# Designing a minibinder against a Methylovulum phosphatase domain protein

The target is the tyrosine specific protein phosphatases domain-containing protein of Methylovulum psychrotolerans.

Target sequence: MQAYPLLISGLPNSDTLQVWQKNGIRCLLNVSGIDIFELYPDYNLAAFTVAQFTFADIFTLAPPVEATALADSDLGSLYVQLTDSHQRQALLAAVQCLQAQLQNRIPTSVFCHRGQGRSPLVAAAAYQHFYQETGQQAIARILAQHRPAVFTRLSLSALHWCASQLPT

Starting binder: MSFFEKIIVYLAKEYKIPDDVLKEMLKEYKEAIKKSDEFEDSFVDGKGKERILEIKGNEARLLT

Here is the predicted structure of the unmutated complex.
Amino acid sequence: MQAYPLLISGLPNSDTLQVWQKNGIRCLLNVSGIDIFELYPDYNLAAFTVAQFTFADIFTLAPPVEATALADSDLGSLYVQLTDSHQRQALLAAVQCLQAQLQNRIPTSVFCHRGQGRSPLVAAAAYQHFYQETGQQAIARILAQHRPAVFTRLSLSALHWCASQLPT
Amino acid sequence: MSFFEKIIVYLAKEYKIPDDVLKEMLKEYKEAIKKSDEFEDSFVDGKGKERILEIKGNEARLLT
Repeated sequence: MQAYPLLISGLPNSDTLQVWQKNGIRCLLNVSGIDIFELYPDYNLAAFTVAQFTFADIFTLAPPVEATALADSDLGSLYVQLTDSHQRQALLAAVQCLQAQLQNRIPTSVFCHRGQGRSPLVAAAAYQHFYQETGQQAIARILAQHRPAVFTRLSLSALHWCASQLPT
Repeated sequence: MSFFEKIIVYLAKEYKIPDDVLKEMLKEYKEAIKKSDEFEDSFVDGKGKERILEIKGNEARLLT
């Protein structure tokens, strides 16, 4: 049983934060690279548990991947070849943070700047482990929940890499 | 080669950008980042469509 749906979005404004707080969101997982304590100095963010992770947004640069195109065997190395260990570890830490919230049934919003690349990727990676499903299944789940999401060869490669780093 | 330079090289492969255009984009990128955290450049992809690459801070995207 799922305690609350995971929310996936772009950067919230103060009205959005109020709605989330009223609706029982307890954790803000910020993967936008923008420090929300600086962005909203007058909002009482102590109402939430806040986790922030910074890694580059490159995930919308290629055309969207059709779900049936996921069989490309070289996808697992593309993300690693383009990134350094700091970026990869930040992504993995964000995914592990979200996995912990899902496992503890803590209602969470994961957000990035535009809600298209980084936050849907983190959600897909967490769902892949949480539901024990393929990357294709996790992507389909995210697209059904959050239409603005964009998954490309880069995001798929990162998703495959995250799966290889997380124990089953 | 810096992170976003590698990303520009990746885009050249993905969108079949000729080597001379790629070299000019990398030159322009290196000059742009000396003065700001923003870079914008256009190119024509292998299908003949004009694209605009924007790199701003820690984010890269195609605008068209």

Every structure and effect described here is a computed prediction, and no binding was measured.

## Round 1: D41S

Binder D41, in the first strand, has no stable contact with the target. Does the D41S variant bind more tightly than the starting design?

Yes, it is predicted to bind more tightly, and it becomes the incumbent. Serine makes no stable contact either, so the interface does not explain the gain.

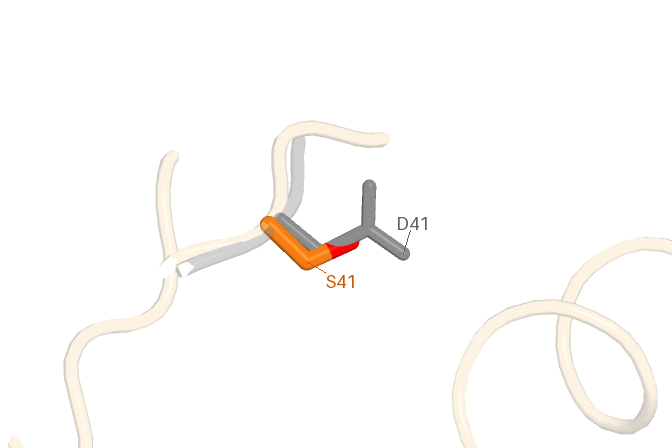
D41S has no target residue near enough to draw; close-ups show old side chains in gray, new ones in orange and target residues in blue. Dashes in these pictures mark polar contacts in a single prediction; the text follows the consensus of the predictions, so the two can differ.

## Round 2: F3K/Y15L/A32H/R61K

Binder F3 rests against target A56, I58, L82, T83 and Q87. Binder Y15 hydrogen-bonds to the target's L61 backbone and touches its A62 and P63. Binder R61 lies against target R114, while binder A32 makes no lasting contact. Will the target be bound less tightly after F3K/Y15L/A32H/R61K?

Yes, far less tightly by prediction, and the binder cannot be placed reliably. Lysine on the largely nonpolar patch under F3 is a plausible cause, but four simultaneous substitutions leave the blame unsettled.

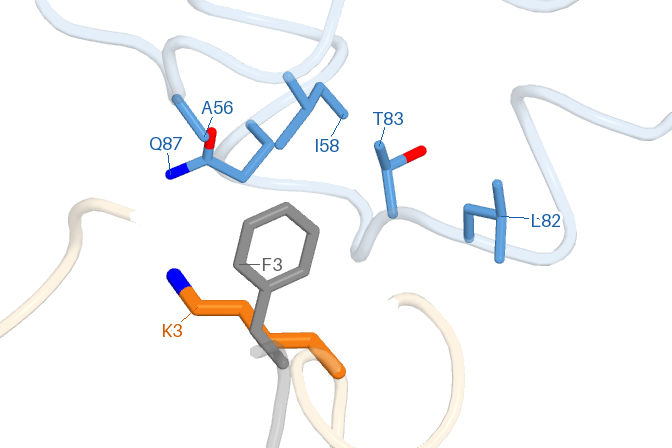
F3K with target A56, I58, L82, T83 and Q87.

## Round 3: E59Q

Binder E59, in the third strand, forms salt bridges with target R114 and R118 and a hydrogen bond with H113, close to the like-charged D57. What does E59Q do to affinity?

It reduces the predicted affinity. Glutamine only grazes target D57, and binder F3 loses touch with target L82 and Q87, although other first-helix contacts appear. In this setting, the lost salt bridges apparently go uncompensated.

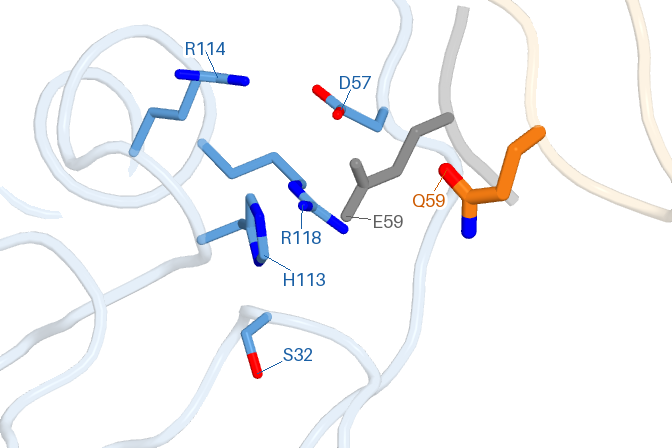
E59Q with target S32, D57, H113, R114 and R118.

## Round 4: L11N/A60H

Binder L11 brushes target L61. Binder A60 touches the same leucine and shares a backbone hydrogen bond with target D57. Is binding lost with L11N/A60H?

Yes, predicted binding declines sharply, and no dependable arrangement of the complex emerges. Both substitutions bring polar groups toward a leucine, and histidine adds bulk, so either could be responsible.

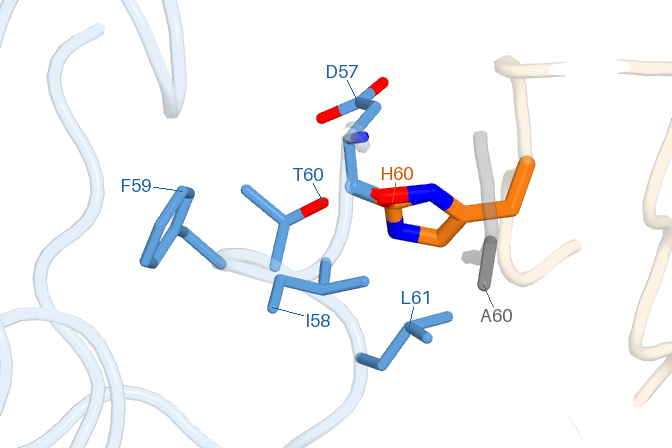
A60H with target D57, I58, F59, T60 and L61.

## Round 5: Y10F

Binder Y10, on the first helix, lies across target L78, L82 and L154. Is Y10F worth synthesizing if the goal is tighter binding?

No, it is expected to bind worse. Phenylalanine keeps all three leucine contacts, and binder E14 even gains a salt bridge with target R153. The hydroxyl seems to matter, but the contacts do not show why.

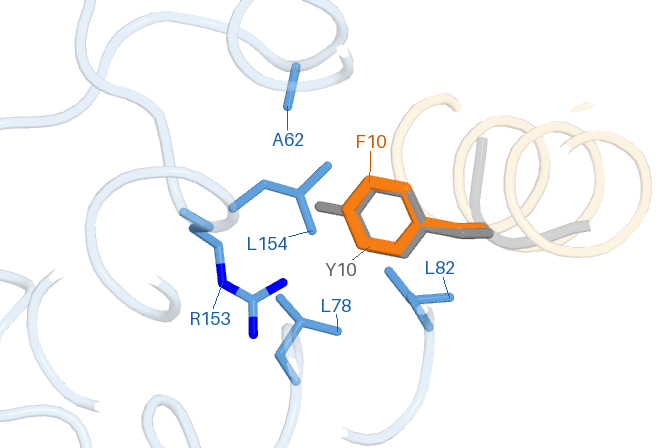
Y10F with target A62, L78, L82, R153 and L154.

## Round 6: Y15W/N58E

Binder Y15 meets the target's L61–P63 loop. Binder N58 touches target A56 and pairs with D57, backbone to backbone. Does Y15W/N58E weaken binding?

Yes, the model says it does. Tryptophan keeps the tyrosine's contacts, but E58 loses the backbone bond, and binder E59 loses its close fit against target D57, H113 and R118. Repulsion between the new glutamate and D57 may be at work, though neither substitution is tested alone.

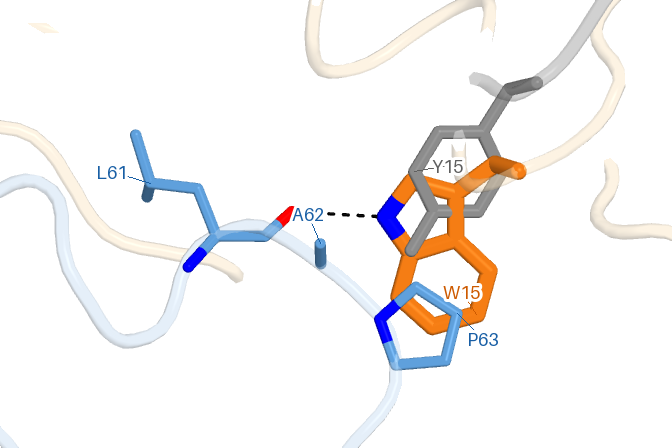
Y15W with target L61, A62 and P63.

## Round 7: F4W/Y10F/E14R/E59D

Binder F4 skims target A56 and I58, and binder E14 skims target A62. Binder Y10 covers the three leucines, while binder E59 engages target H113, R114 and R118. Does F4W/Y10F/E14R/E59D bind more tightly than the incumbent?

No, it is predicted to bind far less tightly. W4 settles against target A56 and I58, F10 keeps the leucines, and D59 keeps the hydrogen bond and salt bridges. However, R14 faces the like-charged target R153, and binder A60 loses its backbone bond. Both may add to the cost already seen for Y10F.

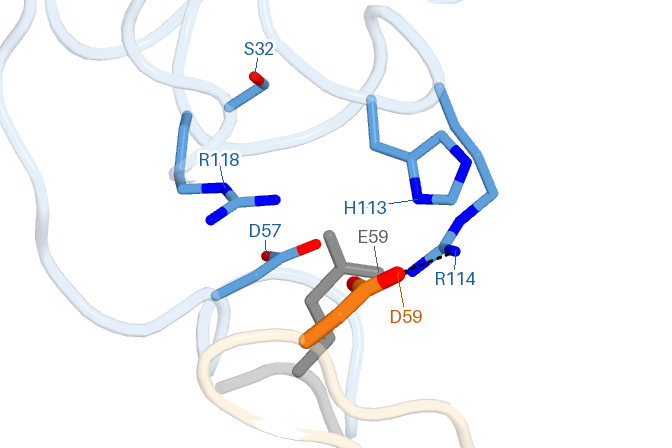
E59D with target S32, D57, H113, R114 and R118.

## Round 8: F3I/Y10I

The rings of binder F3 and Y10 flank target L82, also reaching I58 and L154 respectively. Will the target be bound less tightly after F3I/Y10I?

Yes, the computed loss is large, and the binder's position becomes uncertain. Isoleucine is hydrophobic too, which suggests that ring size or shape matters at one or both positions.

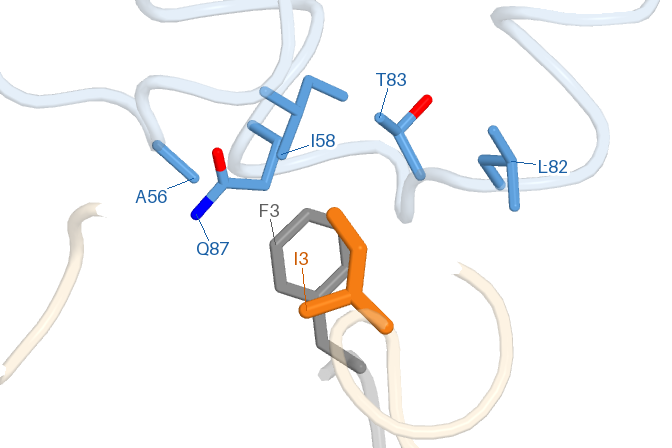
F3I with target A56, I58, L82, T83 and Q87.

## Round 9: Y10R

Binder Y10 still spans target L78, L82 and L154. What does Y10R do to affinity?

It greatly reduces the modelled affinity. Arginine reaches L78 and L82 but gives up L154 and brings its charge near target R153. Poorer coverage and repulsion probably combine.

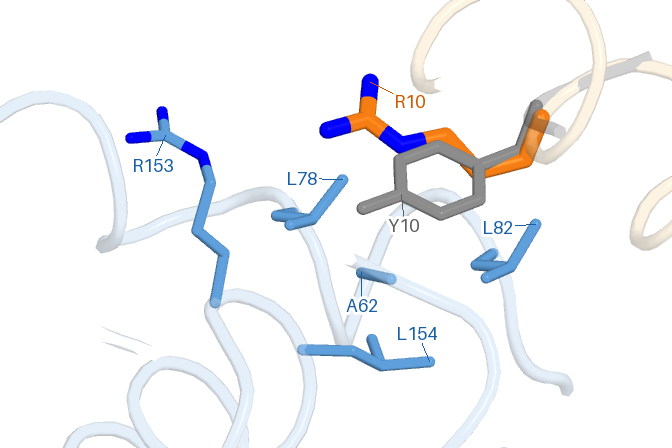
Y10R with target A62, L78, L82, R153 and L154.

## Round 10: A60M

Binder A60 touches target L61 while its backbone bonds to target D57. Is binding lost with A60M?

Yes, predicted binding falls steeply. Methionine still touches L61, but the backbone bond disappears, and binder N58 and E59 loosen against target A56 and R118. The larger side chain may push the strand out of position.

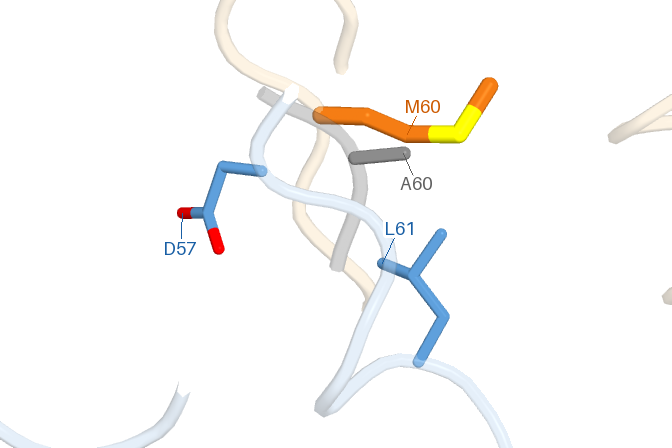
A60M with target D57 and L61.

## Round 11: R61L

Binder R61 lies against target R114, two positive charges side by side. Is R61L worth making for tighter binding?

No, it is expected to bind much worse. Leucine keeps the contact and removes the apparent repulsion, so the contacts leave this result unexplained. A like-charged pair in a model is not necessarily a flaw to fix.

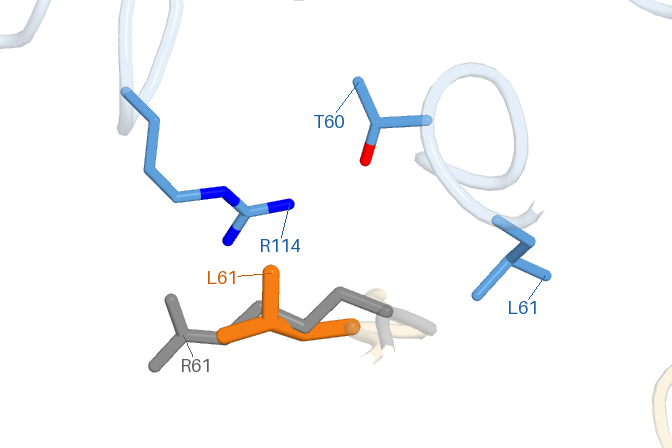
R61L with target T60, L61 and R114.

## Round 12: Y15R/A60Y

Binder Y15 and A60 both meet target L61, and A60 also bonds to the target's D57 backbone. Does Y15R/A60Y weaken binding?

Yes, binding is predicted to weaken. R15 preserves the tyrosine's contacts, and Y60 spreads over target A56, D57, I58 and L61, but without the backbone bond. As with methionine, bulk here may disturb the strand, although Y15R could also contribute.

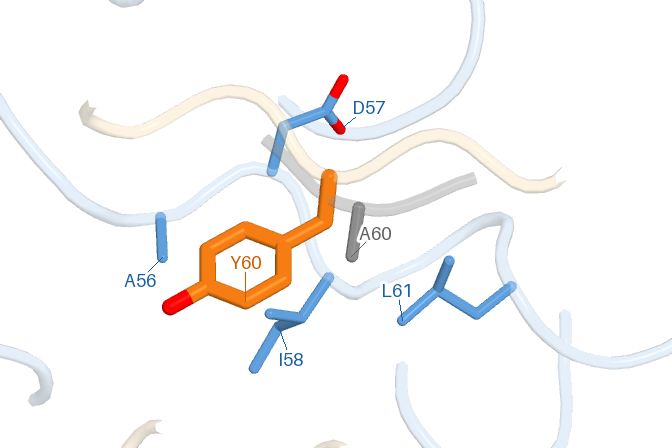
A60Y with target A56, D57, I58 and L61.

## Round 13: F3P/I7F/Y10N/E14R

Binder F3, I7 and Y10 line one helical face, together covering target I58, L82 and their neighbours. Binder E14 lightly touches target A62. Does F3P/I7F/Y10N/E14R bind more tightly than the incumbent?

No, far less tightly in the prediction, which yields no trustworthy placement. Remaking so much of the hydrophobic face probably spoils its fit, but no single substitution can be blamed.

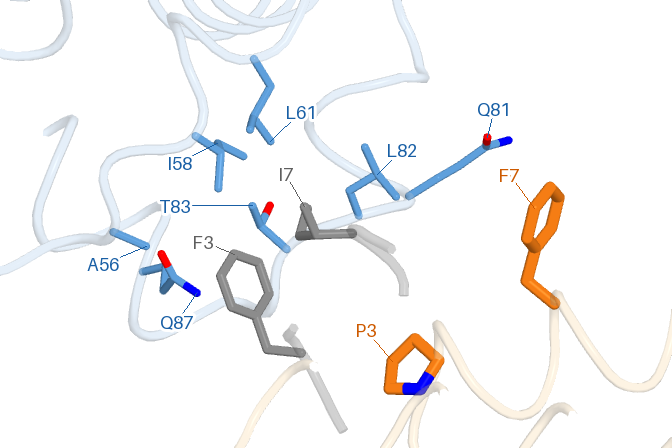
F3P and I7F, laid onto the incumbent's pose, with target A56, I58, L61, Q81, L82, T83 and Q87.

## Round 14: I7W

Binder I7 nestles against target I58 and L82. Will the target be bound less tightly after I7W?

Yes, predicted binding is much weaker, and the model cannot settle on a bound position. Tryptophan is probably too large for this spot in the middle of the helical face.

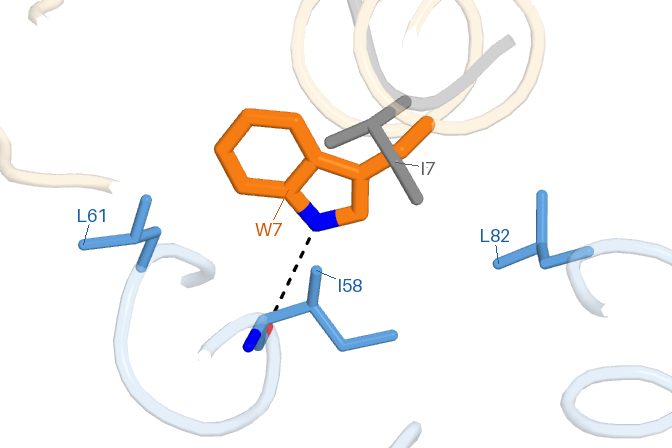
I7W with target I58, L61 and L82.

## Round 15: F4W/Y15N

Binder F4 only skims target A56 and I58. Binder Y15 bonds to the target's L61 backbone and leans on its A62 and P63. What does F4W/Y15N do to affinity?

It raises the predicted affinity, and this variant becomes the incumbent. W4 sits more fully against A56 and I58, while N15 keeps the hydrogen bond without the ring contacts. Binder E14 gains a salt bridge with target R153, and binder E59 fits less closely against R118. Better coverage by tryptophan may help, but F4W also appeared in round 7, and neither substitution is isolated.

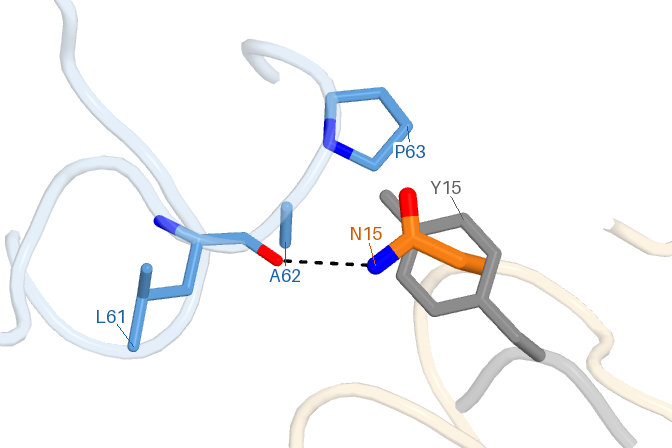
Y15N with target L61, A62 and P63.

## Round 16: L11V/M25L/I33V/E59Q

Binder L11 now rests on target L61, while binder M25 and I33, in the second helix, have no lasting target contact. Binder E59 still engages target H113, R114 and R118 near D57. Is binding lost with L11V/M25L/I33V/E59Q?

No, predicted binding improves, and all four substitutions are kept. V11 holds the L61 contact, and L25 and V33 stay off the interface. Q59 hydrogen-bonds to target R118 and the S32 backbone, bonds it lacked in round 3. These may offset the lost salt bridges, though the gain belongs to the set as a whole.

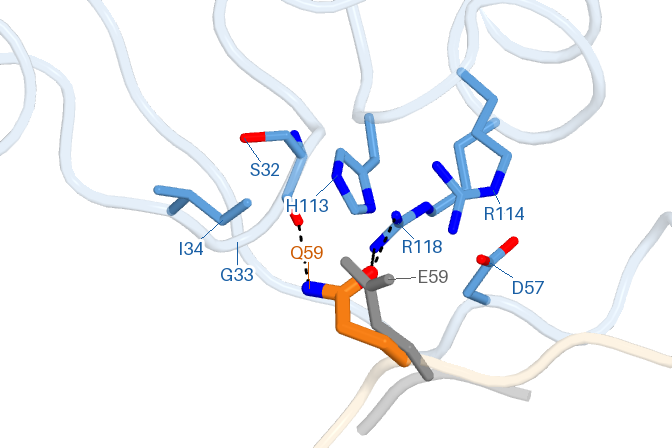
E59Q with target S32, G33, I34, D57, H113, R114 and R118.

## What does this target want from a binder?

The best design carries F4W/L11V/Y15N/M25L/I33V/D41S/E59Q. It is predicted to bind far better than the start, with a confidently modelled interface.

Final binder: MSFWEKIIVYVAKENKIPDDVLKELLKEYKEAVKKSDEFESSFVDGKGKERILEIKGNQARLLT

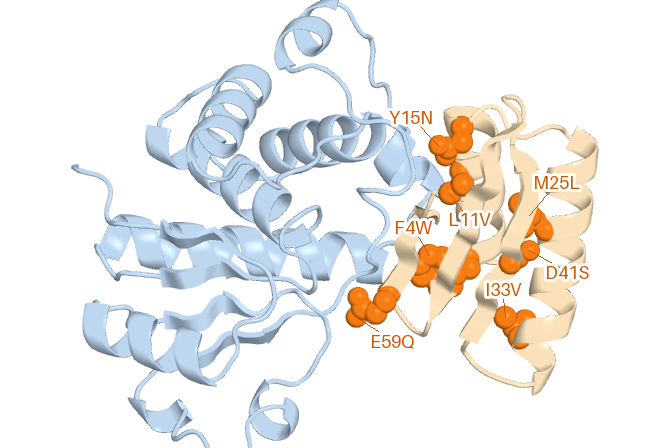
The final complex, with the target in pale blue, the binder in pale orange and side chains that differ from the start as orange spheres.

The predictions favor a hydrophobic first helix over target A56, I58, L78, L82 and L154, with aromatic rings at binder positions 3 and 4, isoleucine at 7 and tyrosine specifically at 10. Further along the binder, an aliphatic residue at 11 suits target L61, glutamate at 14 complements target R153, and position 15 can hydrogen-bond to the target's L61 backbone without a ring.

Around the binder's third strand, they favor N58 pairing with the target's D57 backbone, a small alanine at 60, arginine at 61 and L62 against target L61. Binder position 59 appears to need polar bonds to target R118 and nearby residues, from glutamate or, in the final sequence context, glutamine.

They disfavor bulk at binder positions 7 and 60, leucine at 61, positive charge near target R153, and stripping the rings from the binder's helical face.